# Mutations in a minibinder against acyl-coenzyme A thioesterase 13

The target is acyl-coenzyme A thioesterase 13 from Lampyridae: MLSLYRVFKRCMGTNEIRNFLKNSAVGFDKVLQKVNIIEAEKGICVAELLIEEEHTNPMRGLHGGLMATIVDSLTSYALFTHEKVQGIPSVSVDLNMTYTKSVGIGEVIQIKAETIKAGYTLGFAECTITNKTSGEVLAKGTHTKYIFRADR

The starting binder, and the first parent sequence, is: MSEFQRILEEFKKVMKEAEEVVLSNPNPSLDQRLLWMGLRVVVAGLEVMDEKDGGESVSPEDLAILRNALEKSRKALRSGGKGESPRFLYER

Modelled complex:
Amino acid sequence: MLSLYRVFKRCMGTNEIRNFLKNSAVGFDKVLQKVNIIEAEKGICVAELLIEEEHTNPMRGLHGGLMATIVDSLTSYALFTHEKVQGIPSVSVDLNMTYTKSVGIGEVIQIKAETIKAGYTLGFAECTITNKTSGEVLAKGTHTKYIFRADR
Amino acid sequence: MSEFQRILEEFKKVMKEAEEVVLSNPNPSLDQRLLWMGLRVVVAGLEVMDEKDGGESVSPEDLAILRNALEKSRKALRSGGKGESPRFLYER
Repeated sequence: MLSLYRVFKRCMGTNEIRNFLKNSAVGFDKVLQKVNIIEAEKGICVAELLIEEEHTNPMRGLHGGLMATIVDSLTSYALFTHEKVQGIPSVSVDLNMTYTKSVGIGEVIQIKAETIKAGYTLGFAECTITNKTSGEVLAKGTHTKYIFRADR
Repeated sequence: MSEFQRILEEFKKVMKEAEEVVLSNPNPSLDQRLLWMGLRVVVAGLEVMDEKDGGESVSPEDLAILRNALEKSRKALRSGGKGESPRFLYER
């Protein structure tokens, strides 16, 4: 039987990730619906988000939990675009966050997620969130994921 | 509407049904979760192909692959996670 992946002819890239994010219709992932994917290919995902009231904590700063959710998902998108992963699903084993600064409503953050290693069983990625205007680092995270390969 | 586009619409429908199975179930099986995730990836890719040329470059052989995957997805959905493995969405 021929693999379904023959139909696509290519690894997942920016447009596939944009469509994947768009067809994430429900649940907690709705908090990411305004994230703008700039580039997603070859194990890297770069995105931007304009901070609105819905993204803030009670202190009117960018919510730390949202930053963790961004790292969780965007590192997963980075892994999806890696040639050794190609959209194979995964679940989190470890997610680490370090917070150094926040931003308020009206500011734009830049998110850069990068695959560190795409192993057969485990994928490792890192992510840095910055203020797009100032370049200041707001948070850094690492993410270890278990990859559900088809060979059982 | 082309055959490719009909197939894509059917994939979207099955994807939505798989989503409802996972989200309405307090303890969905691993296979149910993998079916839904795999369908999201497939639909995302097919949408790019549709946006590019409406699927006009999709060969009859590739349409047959898509039809087979769609039927397997329906079977996996009907089995409630106890039948056909969703591994066909992930094989190379």

Every structure described here, and every gain, loss or neutral effect, is a computational estimate rather than a measurement.

1. What do p.Leu23Glu + p.Leu30Met do to the binder? Leu23, on helix 1, only grazes target Val26, while Leu30, on helix 2, rests against target Phe148. Predicted binding is reduced, so the parent sequence stays as it was. Met30 still reaches Phe148, but Glu23 has no steady partner. Elsewhere, binder residues Arg40, Val41 and Lys72 each lose a contact. A charged side chain in place of a greasy one at 23 may be part of the cause, though the two mutations are not separated.

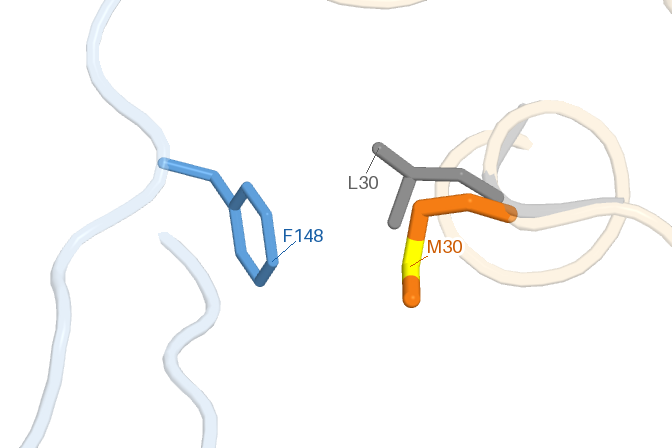
Close-up of p.Leu30Met, with the old side chain in gray, the new one in orange and target Phe148 in blue. Each close-up shows one of several predicted models, with close polar atoms joined by dashes; the text goes by what most predictions agree on, which may be fewer bonds.

2. How does the binder respond to p.Leu46Ser + p.Ser85Asp + p.Leu89Tyr + p.Glu91Lys? Leu46, on helix 2, lies against target Phe8. Ser85 touches nothing steadily, Leu89 on helix 4 brushes target Leu4 and Tyr5, and the backbone of Glu91 hydrogen-bonds to target Ser3. By the model, this version is much less likely to bind, and it is not carried forward. The binder settles differently on the target: Ser46 hardly meets Phe8, and positions 85, 89 and 91 have no steady contact. Small, polar Ser probably offers Phe8 less than Leu does, but the blame cannot be divided among four mutations.

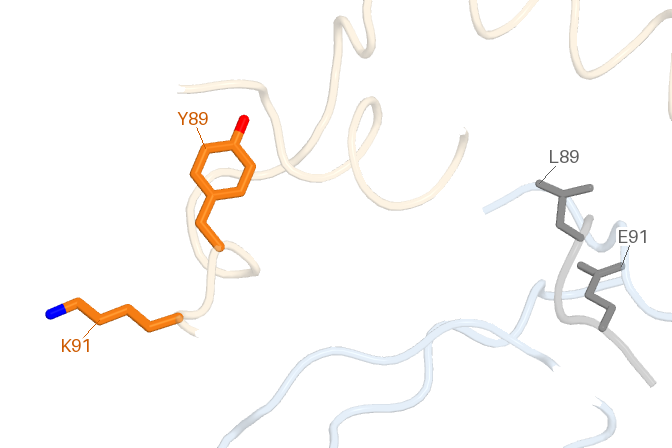
Close-up of p.Glu91Lys and p.Leu89Tyr, with the old binder laid onto the new pose and no target residue close enough to be drawn.

3. What changes with p.Gly45Asn alone? Gly45 sits on helix 2, where it comes only lightly near target Phe8 and Glu16. Predicted affinity is higher, and the Asn45 version becomes the parent sequence. Asn45 now rests against Phe8, while binder Lys72 loses its contact with target Met1. The likely reason is simple: Gly has no side chain, and Asn supplies one that can cover part of Phe8.

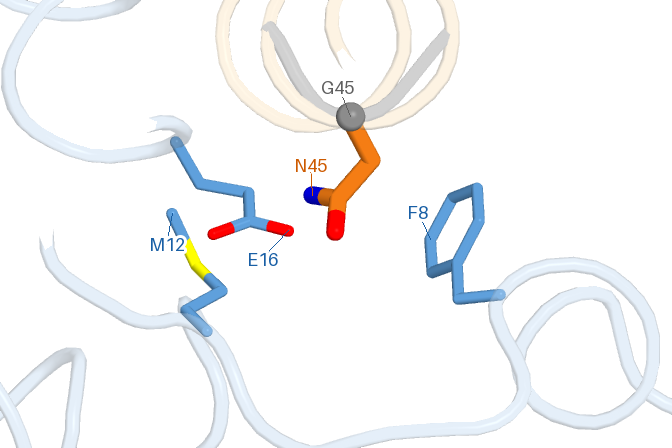
Close-up of p.Gly45Asn with target residues Phe8, Met12 and Glu16.

4. Does p.Lys72Arg make a difference on helix 3? Lys72 lies at the edge of the interface, with a faint contact to target Met1. Predicted binding is essentially unchanged, and the parent sequence keeps Lys72. Arg72 has the same faint contact. Since one positive side chain replaces another, a neutral result is unsurprising.

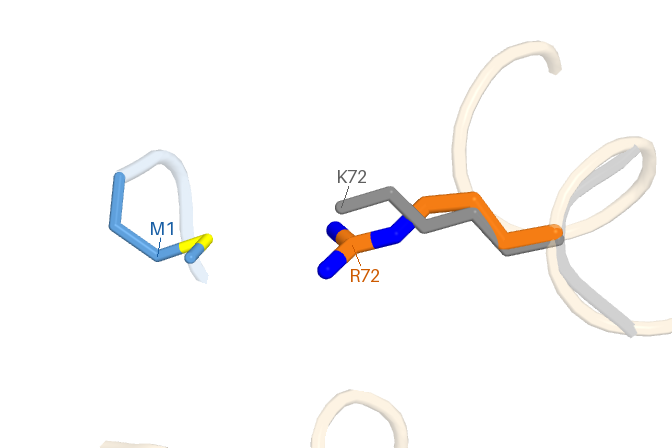
Close-up of p.Lys72Arg with target residue Met1.

5. What follows from p.Val42Lys + p.Asp62Glu + p.Arg87Lys + p.Tyr90Met? In the parent sequence, Val42 on helix 2 touches target Phe8. Asp62 on helix 3 forms salt bridges with target Arg6 and Lys9 and also touches Val7. On helix 4, the Arg87 side chain hydrogen-bonds to the backbone of target Ala150, and Tyr90 covers target Ile88 and Pro89. The combination is expected to hurt badly, and none of it is kept. The model no longer places the binder with confidence, so the new contacts cannot be read. A charged Lys42 beside greasy Phe8 is one plausible problem among four mutations.

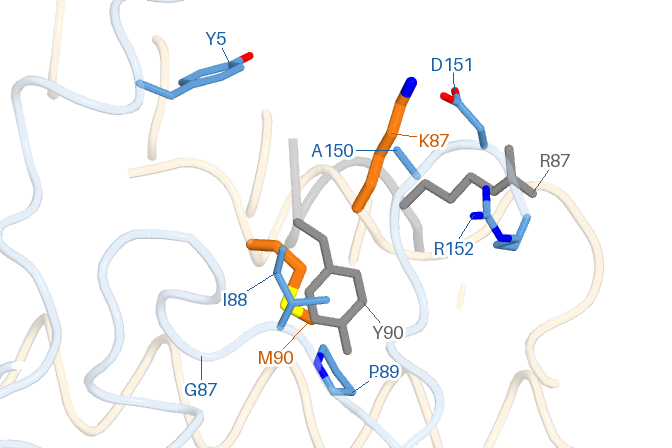
Close-up of p.Tyr90Met and p.Arg87Lys with target residues Tyr5, Gly87, Ile88, Pro89, Ala150, Asp151 and Arg152.

6. Is an aromatic ring useful at position 49, as in p.Met49Tyr? Met49, on helix 2, touches target Val7 and Phe8. The model sees no real change in binding, and Met49 remains. Tyr49 stays against Phe8, and its side chain hydrogen-bonds to the backbone of Val7 and Phe8. Meanwhile, binder Asp62 loses its salt bridge with target Arg6, and Val41 loses contact with target Phe80. The new polar contacts may simply be offset by these losses.

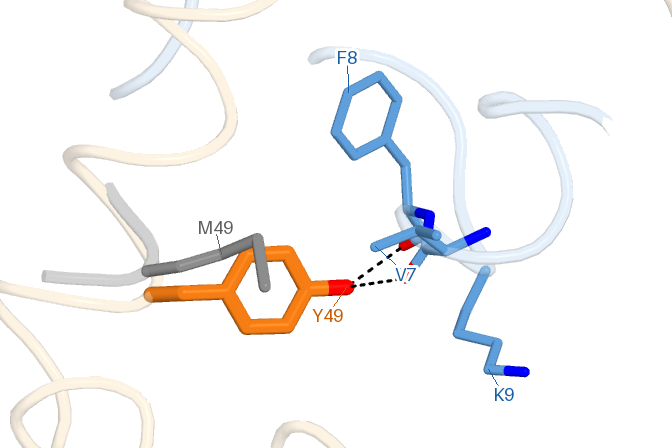
Close-up of p.Met49Tyr with target residues Val7, Phe8 and Lys9.

7. What if the charge at position 87 is reversed, in p.Met15Leu + p.Arg87Glu? Met15, on helix 1, has a slight contact with target Asn23. Arg87 lies against target Ala150 and hydrogen-bonds to its backbone. Predicted affinity is about the same, and the parent sequence is retained. Leu15 has no steady contact, and Glu87 still touches Ala150 but without the hydrogen bond. That surviving contact may help explain the small effect, though two mutations could also mask each other.

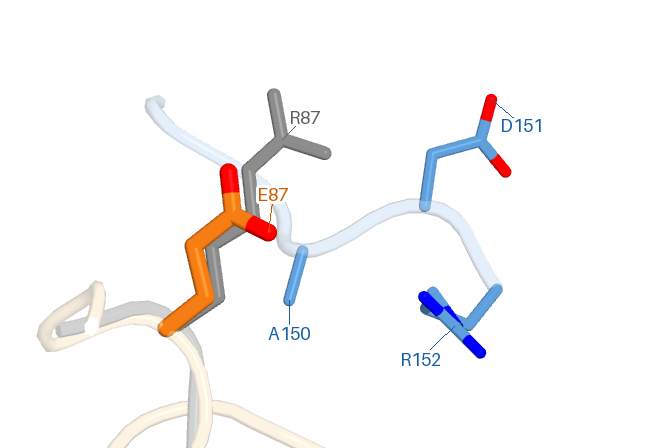
Close-up of p.Arg87Glu with target residues Ala150, Asp151 and Arg152.

8. How are p.Val42Met + p.Ala44Phe + p.Tyr90Gly + p.Glu91Ile tolerated together? Val42 touches target Phe8, and Ala44, also on helix 2, fits against target Asn19 and Phe20. Tyr90 covers target Ile88 and Pro89, and Glu91 lies against target Ala150. The set is computed to be strongly unfavorable and is dropped. With no reliable placement of the binder, its new contacts are unknown. Phe44 is far larger than Ala, and Gly90 has no side chain to replace Tyr's; either could contribute, but this step cannot tell them apart.

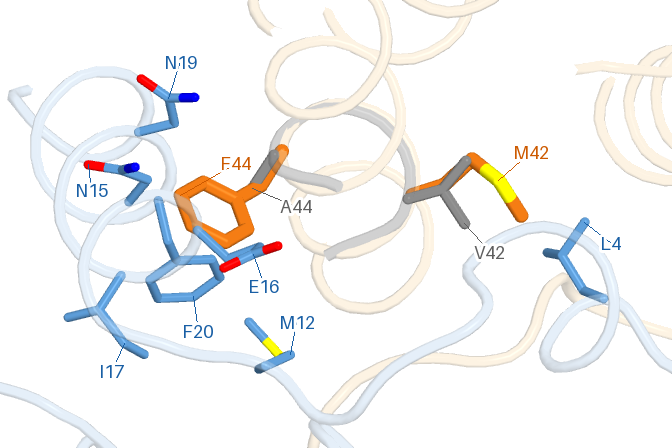
Close-up of p.Ala44Phe and p.Val42Met, with the variant laid onto the earlier design's pose and target residues Leu4, Met12, Asn15, Glu16, Ile17, Asn19 and Phe20.

9. What is the effect of p.Val43Gln + p.Ala44Met? On helix 2, Val43 skims target Asn23, and its neighbor Ala44 sits against target Asn19 and Phe20. The pair is much less likely to bind, by the model, so both original residues stay. Again the binder's position is too uncertain for contacts to be assigned. Met is much bulkier than Ala, which may be a poor match for the space at 44, but Gln43 could share the responsibility.

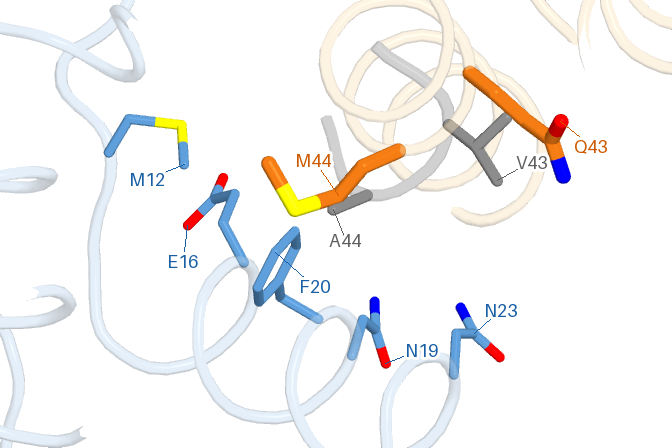
Close-up of p.Ala44Met and p.Val43Gln with target residues Met12, Glu16, Asn19, Phe20 and Asn23.

10. Does p.Leu66Met alter the helix 3 contact? Leu66 rests against target Val7. Predicted binding is unchanged to any meaningful degree, and Leu66 stays in the parent sequence. Met66 touches the same Val7. Both side chains are greasy and of similar size, which fits the neutral result.

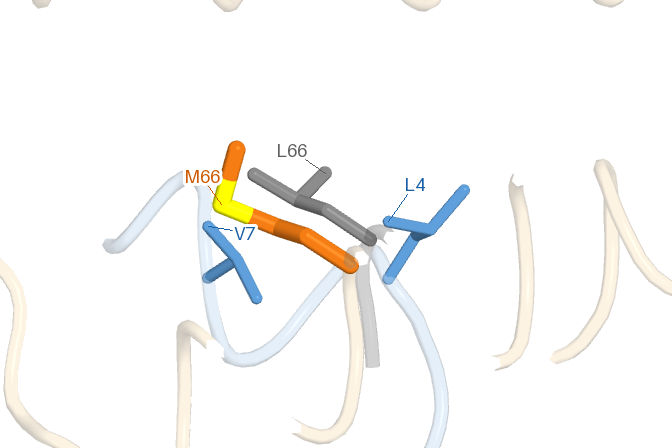
Close-up of p.Leu66Met with target residues Leu4 and Val7.

11. What do p.Glu47Ala + p.Val48Arg + p.Met49Leu + p.Tyr90Ile do in combination? Three are on helix 2: Glu47 hydrogen-bonds to target Asn23, Val48 touches target Asn15 and Glu16, and Met49 touches target Val7 and Phe8. Tyr90, on helix 4, covers target Ile88 and Pro89. Predicted affinity is far lower, and the parent sequence does not change. Ala47 makes no steady contact, and Leu49 loses Phe8. Arg48 gains a salt bridge with Glu16 but comes close to target Arg10, while Ile90 keeps both of Tyr90's contacts. Repulsion between the two Arg residues may contribute, alongside the lost contacts.

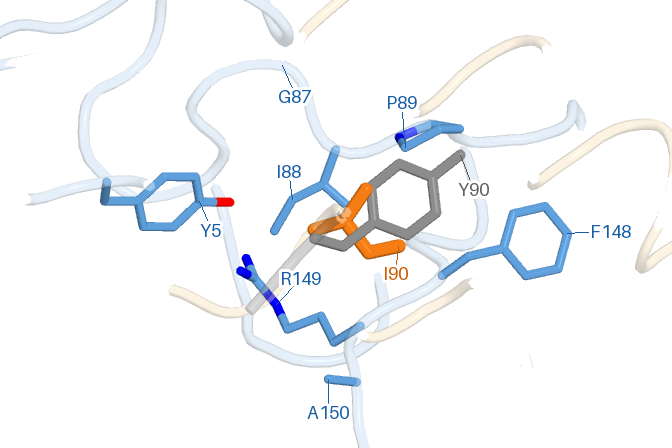
Close-up of p.Tyr90Ile with target residues Tyr5, Gly87, Ile88, Pro89, Phe148, Arg149 and Ala150.

12. How does the binder fare with p.Glu51Ala + p.Asp62Glu? Glu51, on helix 2, is only faintly in touch with target Asn19. Asp62, on helix 3, bridges to target Arg6 and Lys9 and touches Val7. The pair is expected to help, and both mutations enter the parent sequence. Ala51 has no steady contact. Glu62 keeps Val7 and the salt bridge with Lys9 but loses the one with Arg6, and binder Arg40 gains a hydrogen bond to the backbone of target Phe20. These mixed changes do not clearly explain the gain, nor show which mutation matters.

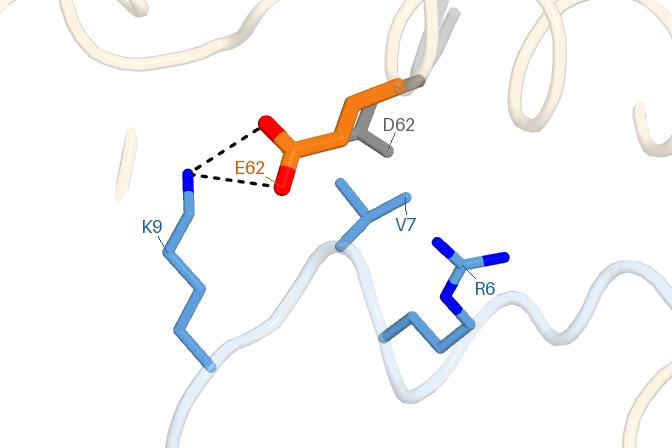
Close-up of p.Asp62Glu with target residues Arg6, Val7 and Lys9.

13. What comes of p.Leu23Tyr + p.Leu34Trp + p.Ala44Thr + p.Ser57Glu? Leu23 touches target Val26, and Leu34, on helix 2, touches target Pro89 and Phe148. Ala44 lies against target Asn19 and Phe20, with a backbone hydrogen bond to Asn19, and Ser57, in a loop, slightly touches target Lys9. Predicted binding is greatly reduced, and all four are set aside. Tyr23 and Glu57 repeat the old contacts, and Trp34 adds target Arg152. Thr44, however, loses Asn19 altogether, and binder Arg40 loses contacts with Phe20 and Ser24. The extra bulk of Thr over Ala may disturb this spot, although the other mutations could matter too.

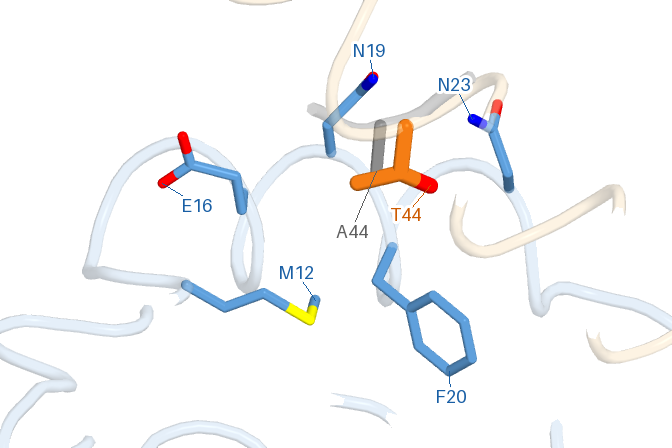
Close-up of p.Ala44Thr with target residues Met12, Glu16, Asn19, Phe20 and Asn23.

14. What does a pair of modest changes do, p.Ala44Ser + p.Tyr90Phe? Ala44 holds target Asn19 and Phe20 as before, and Tyr90 covers target Ile88 and Pro89. By the model, binding is about as likely as it was, and the parent sequence stands. Ser44 keeps the old contacts and adds side-chain hydrogen bonds to target Asn23 and the backbone of Phe20. Phe90 keeps Pro89 but loses Ile88, and binder Met37 loses Phe20. Gains and losses may roughly cancel.

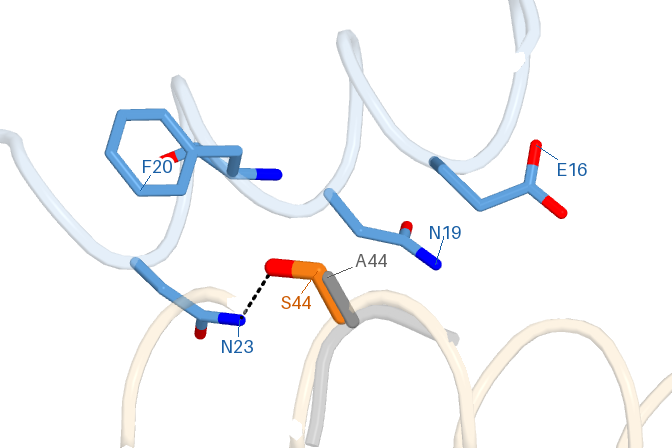
Close-up of p.Ala44Ser with target residues Glu16, Asn19, Phe20 and Asn23.

15. And if that pair is joined by two more, as p.Val42Leu + p.Ala44Ser + p.Lys52Glu + p.Tyr90Phe? Val42 touches target Phe8, and Lys52, farther along helix 2, has no steady contact; Ala44 and Tyr90 are as in the previous step. The combination is computed to be favorable, and all four mutations are carried forward. Leu42 reaches target Leu4, Tyr5 and Phe8. Glu52 forms a salt bridge with target Arg10, despite lying near target Glu16. Ser44 hydrogen-bonds to Asn19 and to the backbone of Phe20, and Phe90 touches Pro89, Phe148 and Ala150. Since the 44 and 90 pair alone is neutral, the gain probably depends on Leu42, Glu52 or both: one is a larger greasy side chain, the other a charge opposite to Arg10's.

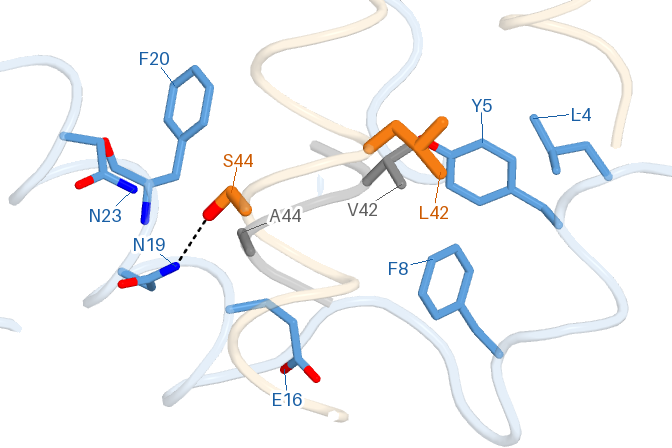
Close-up of p.Ala44Ser and p.Val42Leu with target residues Leu4, Tyr5, Phe8, Glu16, Asn19, Phe20 and Asn23.

This last version is the overall best, with predicted binding far better than the starting binder's. It carries p.Val42Leu + p.Ala44Ser + p.Gly45Asn + p.Glu51Ala + p.Lys52Glu + p.Asp62Glu + p.Tyr90Phe: MSEFQRILEEFKKVMKEAEEVVLSNPNPSLDQRLLWMGLRVLVSNLEVMDAEDGGESVSPEELAILRNALEKSRKALRSGGKGESPRFLFER

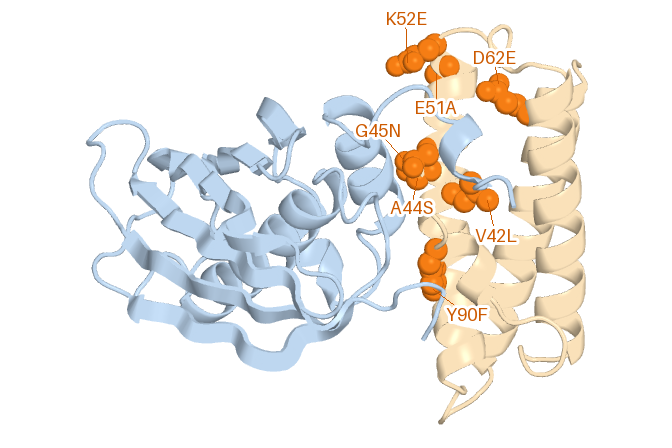
The whole final complex, with the target in pale blue, the binder in pale orange and the side chains that differ from the start as orange spheres.

What does this target want from a binder? The predictions favor a helix 2 that carries much of the interface. Position 45 gives the clearest lesson, because Asn was tested there alone and improved on Gly beside target Phe8. Position 42 appears to suit a greasy side chain, with Leu in the best version; Lys and Met appear only in combinations that fared badly. Position 44 seems to need something small: Ala and Ser are accepted, while Thr, Met and Phe all occur in much poorer sets.

Charge matters near target Lys9 and Arg10. An acid at 62 keeps a salt bridge with Lys9, and Glu52 pairs with Arg10, whereas Arg48 brings a like charge close to Arg10. At 90, an aromatic residue is the safer choice: Tyr and Phe both appear in good versions, while Met, Gly and Ile appear only in poor ones. Positions 66 and 72 tolerate similar replacements, and 49 accepts Tyr.

The predictions therefore favor keeping greasy contacts on Phe8, acids facing Lys9 and Arg10, and little bulk at 44. Most of these lessons come from combined mutations, so they are best treated as leads to test one at a time.